User: The target is a Pseudomonadota protein containing a regulator of ribonuclease activity B domain.

Target sequence: MISFNLKADEIKSDSDFPDDENGRVLLQMKERGDDLSKPRKIDFVVIFLNHSSAELFASHFKKLGYEVIINNSKTIDTHPWDVIIQKNMIPTHRDITVFEDELGEYAATMSGRTDGWGGFVQQK

Starting minibinder: MKVDLTKMGYNELVEVYKEEKDNEEDLKELLRYIVGRSKKIIEAFKEAKTLEELIKLAEDTLEFLGKIAESHGNKNTNRYLQVVE

Modelled complex:
């Protein structure tokens, strides 16, 4: 990460908002007035078929120091168990995507997969 | 009903749900906002056929969002943007 405000580079580069799902979401956040240079707690969602897999996944990330929430989406037939890994970060495309890939790779060993991420809008 | 759901925090969304859960069209409008971009929740919304199924999905989704909002310590000052993929 470079210093807090290299805004010219941030604004004009496709690398800041690549033409993929995360890039489109980050651009939408910016267009809604989110100051993407501000750190905030990001909630990464990973979903599982059963409770035991969700608990093992959650335990792994708790040991690494992450805050973790488990939720049961009772109306969902497939992958009803949500594990939310919370990471304080500046939400750049690279850092979001790298962590999401890391979560997905580990989740796949337990028949889980990522199901998105979110966070509260940070105003200027 | 023409409230701007995109500017509401969690507690405001819960109050809208309480007002709308008896009307299928109003509840569908709320669900379109609160399911966010979660693929699994979006698919469940597309498959719901009855008001009762929509209510159960809305309550599940609000419970999920409520846990997230509580963990952030500030449910009412910033709109939560749930983003998928």
């Amino acid at each position: 990460m470079i210093s807090f405000n290299l805004k010219a580079d941030e604004i004009k580069s496709d690398s800041d908002f690549p033409d993929d799902e995360n890039g489109r979401v980050l651009l939408q956040m910016k267009e809604r007035g989110d100051d993407l240079s501000k750190p905030r707690k990001i909630d990464f969602v990973v979903i599982f078929l059963n409770h035991s897999s969700a608990e093992l996944f959650a335990s792994h990330f708790k040991k690494l120091g992450y805050e973790v929430i488990i939720n049961n989406s009772k109306t969902i037939d497939t992958h009803p168990w949500d594990v939310i890994i919370q990471k304080n970060m500046i939400p750049t495309h690279r850092d979001i995507t790298v962590f999401e890939d890391e979560l997905g790779e580990y989740a796949a060993t337990m028949s889980g997969r990522t199901d998105g991420w979110g966070g509260f809008v940070q105003q200027k | 009903m023409k409230v701007d759901l995109t500017k509401m925090g969690y507690n405001e969304l819960v109050e809208v749900y309480k007002e709308e859960k008896d009307n299928e069209e109003d509840l569908k409008e709320l669900l379109r906002y609160i399911v966010g971009r979660s693929k699994k929740i979006i698919e469940a919304f597309k498959e719901a056929k009855t008001l009762e199924e929509l209510i159960k999905l809305a309550e599940d989704t609000l419970e999920f969002l409520g846990k997230i909002a509580e963990s952030h310590g500030n449910k009412n000052t910033n709109r939560y943007l749930q983003v998928v993929e």

All structures and binding effects here are computed predictions, not measurements.

Would the binder bind better or worse after H72W+E85N?

Advisor: Neither; predicted binding is similar, so the start remains the current lead. Like histidine, Trp72 contacts target Lys41 and Phe120 and hydrogen-bonds to Asp43. Asn85 removes a negative charge near target Glu21, but the pair brings no net benefit.

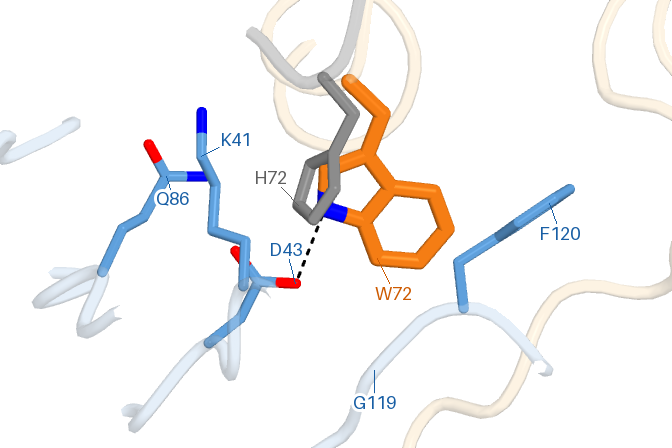
H72W near target Lys41, Asp43 and Phe120, with the old side chain gray, the new orange and target residues blue. Each close-up shows one of several predicted models, with close polar atoms joined by dashes; the discussion ignores those that don't recur across predictions.

User: Claim: K39L and the current lead bind about equally. True or false?

Advisor: False; predicted binding is far worse, with no reliable placement on the target. Binder Lys39, in helix 3, has a backbone hydrogen bond with target Asp115, which alone doesn't explain the loss.

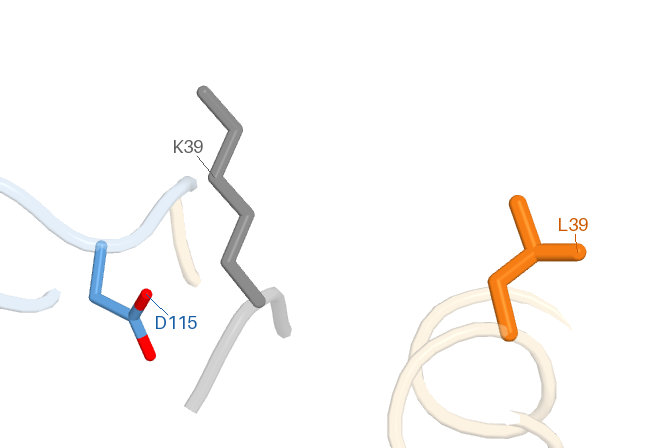
K39L overlaid on the earlier pose, beside target Asp115.

User: Rate K56H+H72M: helps, hurts, or neutral?

Advisor: It hurts badly in the prediction, leaving no credible pose. In helix 4, Lys56 only grazes target Thr75, whereas His72 hydrogen-bonds to target Asp43. Losing that bond may matter, but neither substitution is isolated.

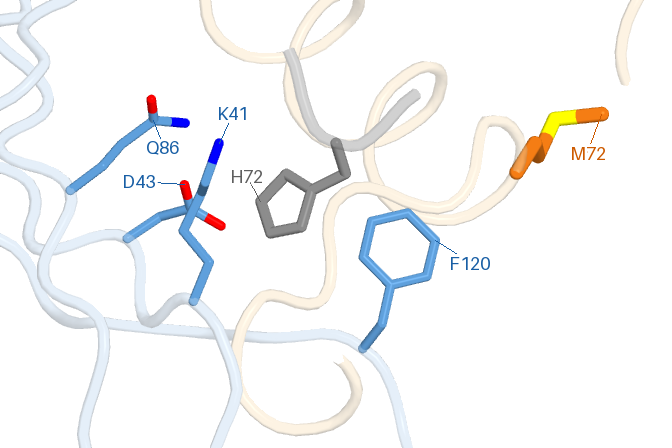
H72M overlaid on the earlier pose, near target Lys41, Asp43 and Phe120.

User: Would N78P be considered an affinity-maturing change?

Advisor: Yes, predicted affinity rises, making this the current lead. The contacts don't explain it: this loop position loosens against target Phe120, and its neighbors lose hydrogen bonds to target Val121 and Asp43. Proline may help by restricting the loop's flexibility.

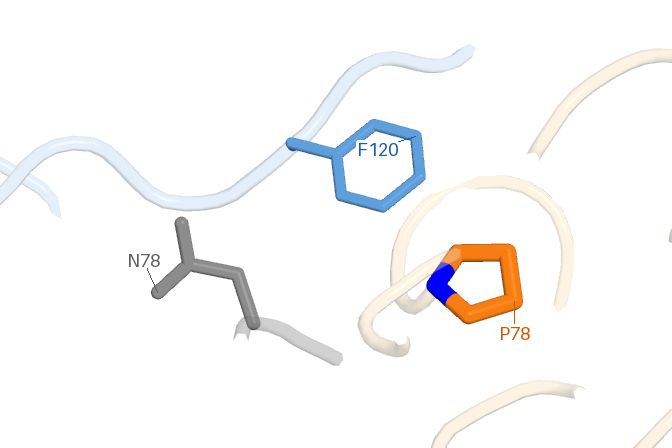
N78P near target Phe120, with the old binder overlaid on the new pose.

User: How does K40L+I68M look for binding?

Advisor: Very poor; predicted binding drops sharply and the pose is uncertain. Binder Lys40 forms a salt bridge with target Asp82 and a hydrogen bond to the His79 backbone, both impossible for a leucine side chain. Binder Ile68 only brushes target Asp43, though its replacement may contribute.

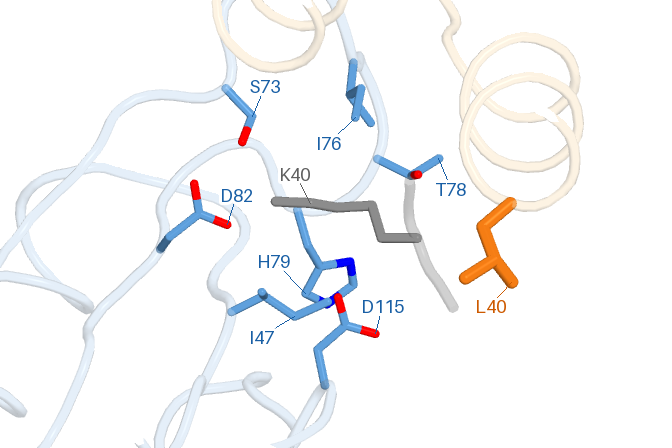
K40L overlaid on the earlier pose, near target His79 and Asp82.

User: Is binding better or worse after D60E+K67Y?

Advisor: Far worse, the prediction suggests, with no dependable pose. In helix 4, Asp60 hydrogen-bonds to target Lys74 and Thr75, and Lys67 to target Asn71. Bulkier replacements may fit this edge poorly.

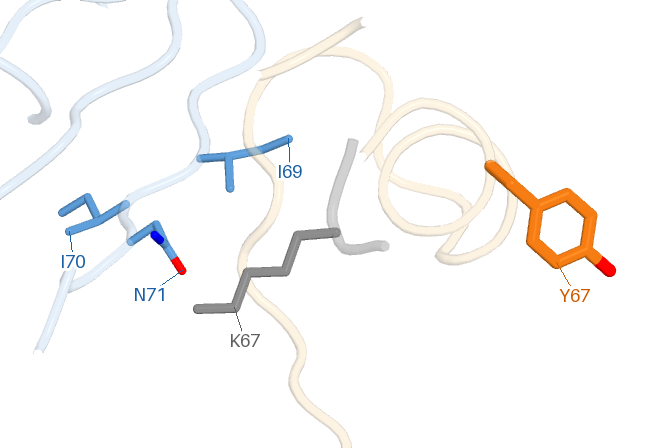
K67Y overlaid on the earlier pose, beside target Ile69 and Asn71.

User: True or false: D60E+S71E binds about as well as the current lead?

Advisor: False; it is predicted to bind worse. Glu60 retains the bonds to target Lys74 and Thr75. Glu71 loses serine's bonds to target Lys41 and Gln86 and approaches target Glu67, so lost bonding and repulsion are plausible causes.

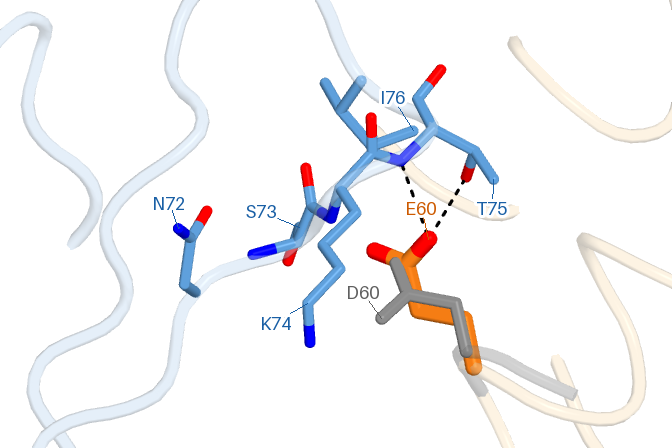
D60E beside target Ser73, Lys74 and Thr75.

User: Does H72E help, hurt, or make no difference?

Advisor: It is predicted to be neutral. Glu72 still rests against target Lys41 and Phe120. A new hydrogen bond to target Gln86 may offset trading the Asp43 bond for repulsion.

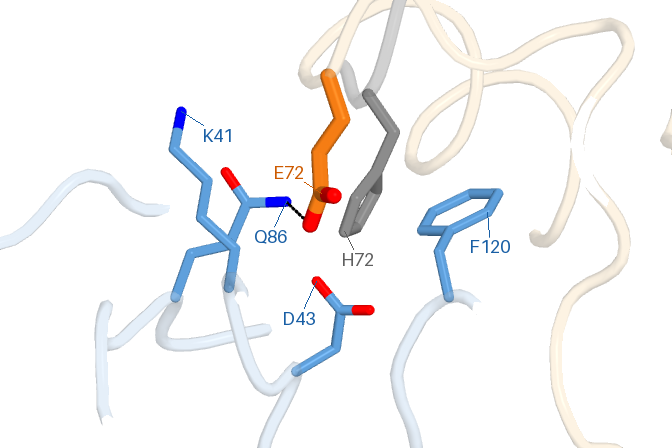
H72E among target Lys41, Asp43, Gln86 and Phe120.

User: Would Y80I mature affinity?

Advisor: No, computed affinity stays flat. This loop residue keeps contact with target Val121 and loses Met29, suggesting that the aromatic ring is dispensable.

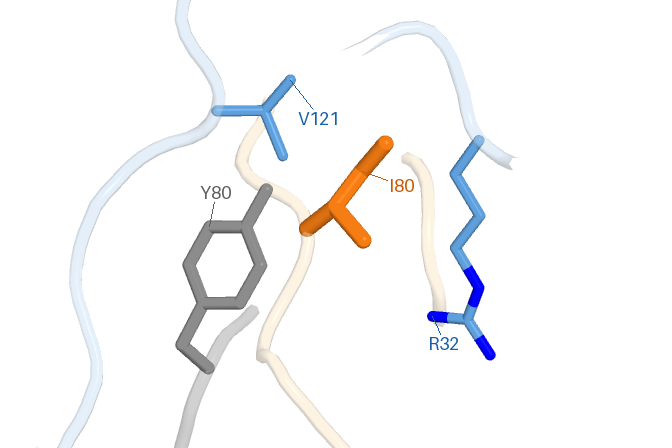
Y80I near target Arg32 and Val121, with the old binder overlaid on the new pose.

User: How does I41R+Y80N look?

Advisor: Promising: predicted binding improves, and this variant becomes the current lead. In helix 3, Ile41 hardly reaches target Ile76, whereas Arg41 lies against it, hydrogen-bonds to target Ser73 and forms a salt bridge with Asp82. Binder Asn80 gains hydrogen bonds to the target's Gly119 backbone. Either substitution could be responsible.

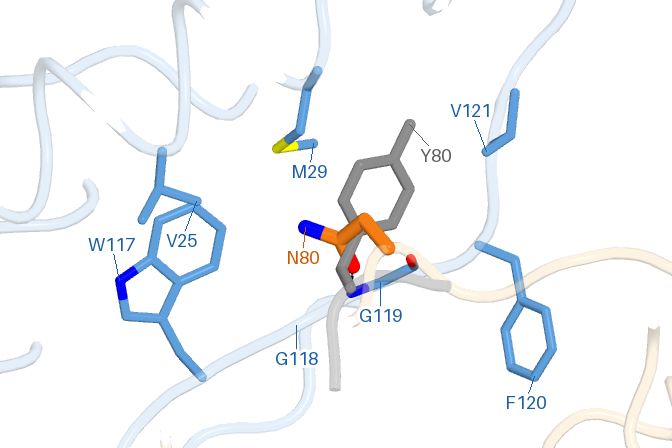
Y80N near target Met29, Gly118 and Gly119.

User: Better or worse after K40A+Q82M?

Advisor: Neither; modelled binding is similar. Ala40 keeps only a backbone hydrogen bond with target Asp115, while loop residue Met82 gains packing against target Gln28, Met29 and Arg32. That packing, or the charge on binder Arg41, may make up for the missing lysine.

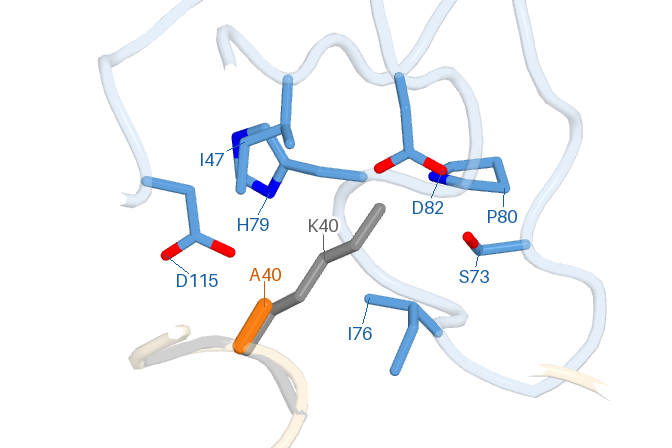
K40A near target Ile76, Asp82 and Asp115.

User: Claim: R37G+N80D and the current lead bind about equally. True or false?

Advisor: True, according to the prediction. Gly37 loses a hydrogen bond to target Trp117. Asp80 sits near the like-charged target Asp34 but keeps backbone pairing with Gly119. A new salt bridge from binder Lys39 to target Glu21 may compensate.

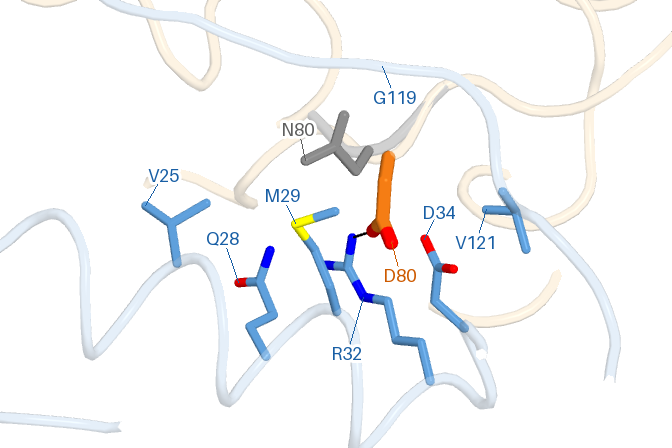
N80D near target Met29, Asp34 and Gly119.

User: Rate L81P: helps, hurts, or neutral?

Advisor: Neutral, as modelled. Binder Leu81 has no persistent contact, while Pro81 meets target Val25 and Gly118. Neighboring Asn80 loses a hydrogen bond to target Gly119, perhaps cancelling the gain.

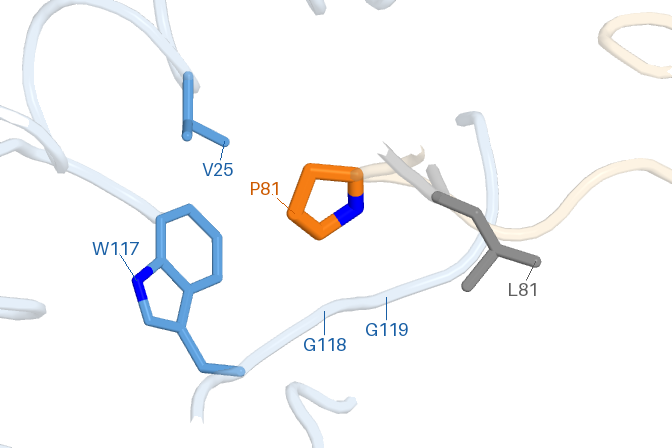
L81P beside target Val25 and Gly118.

User: Would K40R+S71N count as affinity-maturing?

Advisor: No, it severely erodes predicted affinity. Arg40 forms salt bridges with target Asp82 and Asp115, and Asn71 still bonds to target Gln86. Position 40's bond to target Ser73 disappears, as does binder Ala44's contact with target Ile76, but these hardly explain so large a drop.

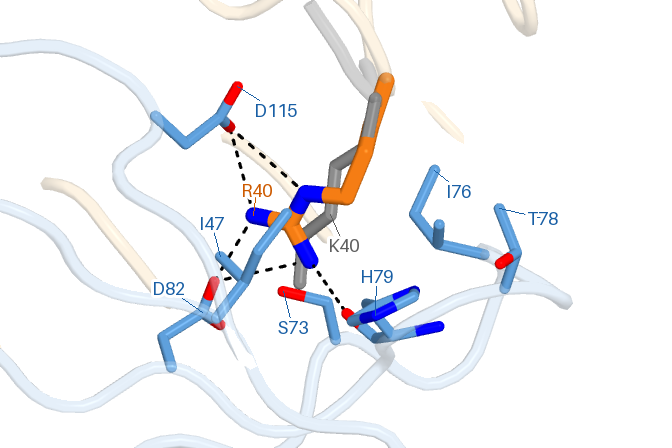
K40R near target Ser73, Asp82 and Asp115.

User: How does R37E+L81Q look for binding?

Advisor: Poor; predicted binding deteriorates greatly, and no convincing pose emerges. Binder Arg37 touches target Val25 and bonds to the Trp117 backbone, while binder Leu81 has no stable partner. Reversing a charge near an acidic surface is a possible cause.

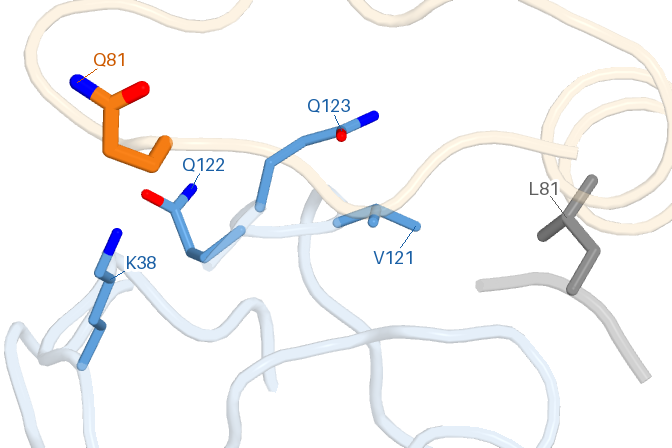
L81Q overlaid on the earlier pose, near target Val121 and Gln122.

User: Would P78L+L81V bind better or worse?

Advisor: Neither; binding is expected to be similar. Leu78 preserves backbone pairing with target Val121, and Val81 adds a backbone hydrogen bond with target Arg32. Proline thus seems replaceable in this setting, which limits the rigidity explanation.

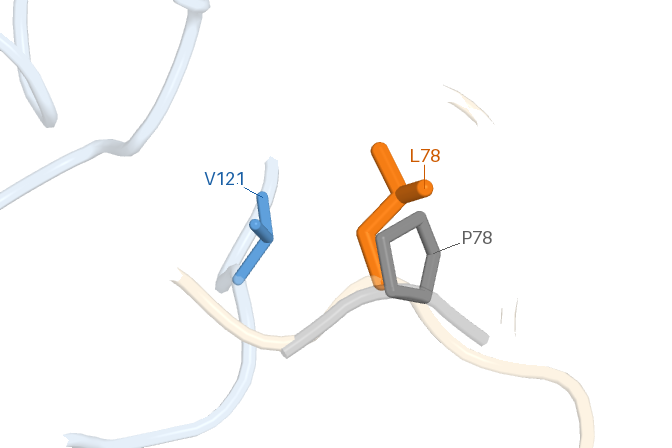
P78L beside target Val121.

User: True or false: N80S roughly matches the current lead?

Advisor: True for predicted binding. Ser80 keeps the contact with target Met29 and backbone pairing with Gly119, so asparagine's additional side-chain bond appears unnecessary.

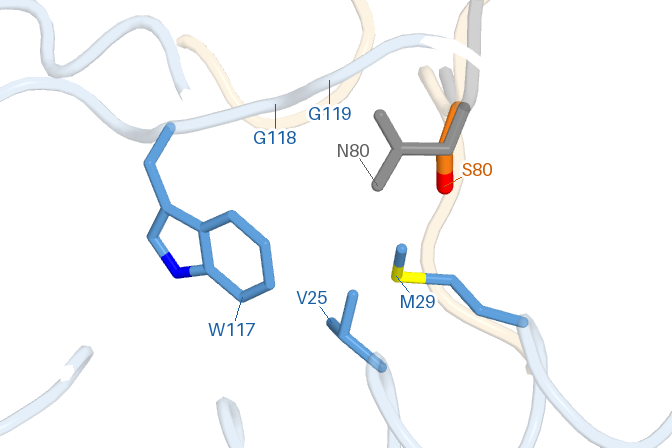
N80S near target Met29 and Gly119.

User: Rate E20V+R79M: helps, hurts, or neutral?

Advisor: It helps predicted binding and becomes the current lead. Position 20, in helix 1, has no lasting target contact before or after. Met79 stays against target Phe120 but gives up a salt bridge to Asp43. Elsewhere, binder Lys39 pairs with target Glu21 and binder Thr77 meets target Phe120, while some loop backbone bonds vanish. These mixed changes leave the cause unclear.

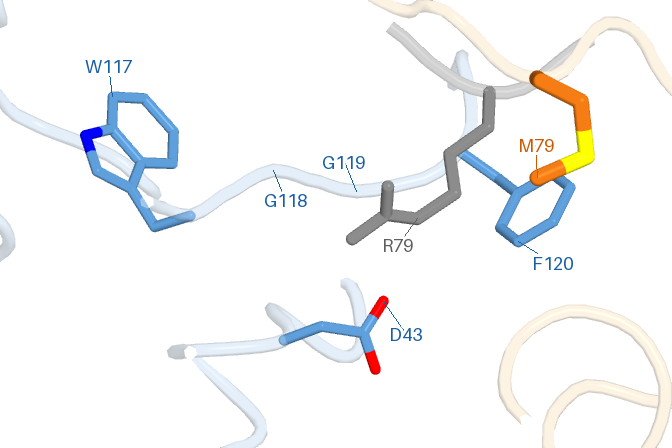
R79M near target Asp43 and Phe120.

User: Which design is best overall, and what does this target want?

Advisor: The best carries E20V+I41R+N78P+R79M+Y80N and is predicted to bind far better than the start, with a confidently modelled interface.

Its sequence: MKVDLTKMGYNELVEVYKEVKDNEEDLKELLRYIVGRSKKRIEAFKEAKTLEELIKLAEDTLEFLGKIAESHGNKNTPMNLQVVE

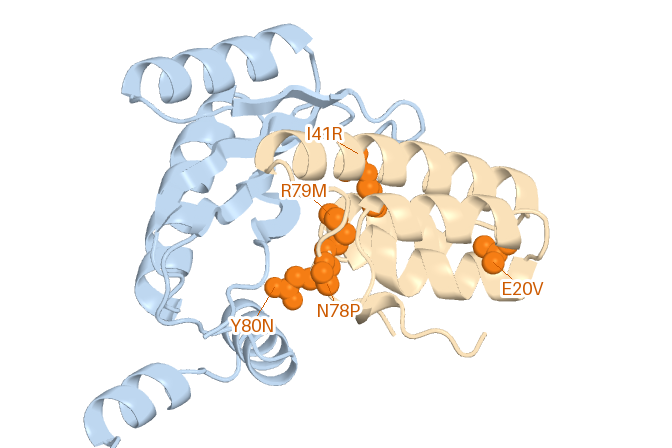
The final complex, with the target pale blue, the binder pale orange and side chains differing from the start as orange spheres.

The predictions favor positive side chains at the start of binder helix 3: Lys39 facing target Glu21, and Lys40 and Arg41 facing target Asp82 while lying against Ile76.

Along helix 4, the favored design places hydrophobic Phe64 and Ile68 on target Ile84, with polar groups around them: Asp60 for target Thr75, Lys67 for target Asn71 and a small Ser71 for target Gln86. Position 72 accepts histidine, glutamate or tryptophan, each offering both packing and a hydrogen bond.

The binder's terminal loop, running along target Gly119 to Val121, is more permissive. Pro78, Met79 and Asn80 belong to the favored set, though only proline's benefit is seen in isolation, and positions 78, 80 and 81 tolerate alternatives.

The predictions argue against leucine at binder position 39. With less certainty, because these come in pairs, they also disfavor glutamate at 37, leucine or arginine at 40, tyrosine at 67, larger residues at 71 and methionine at 72.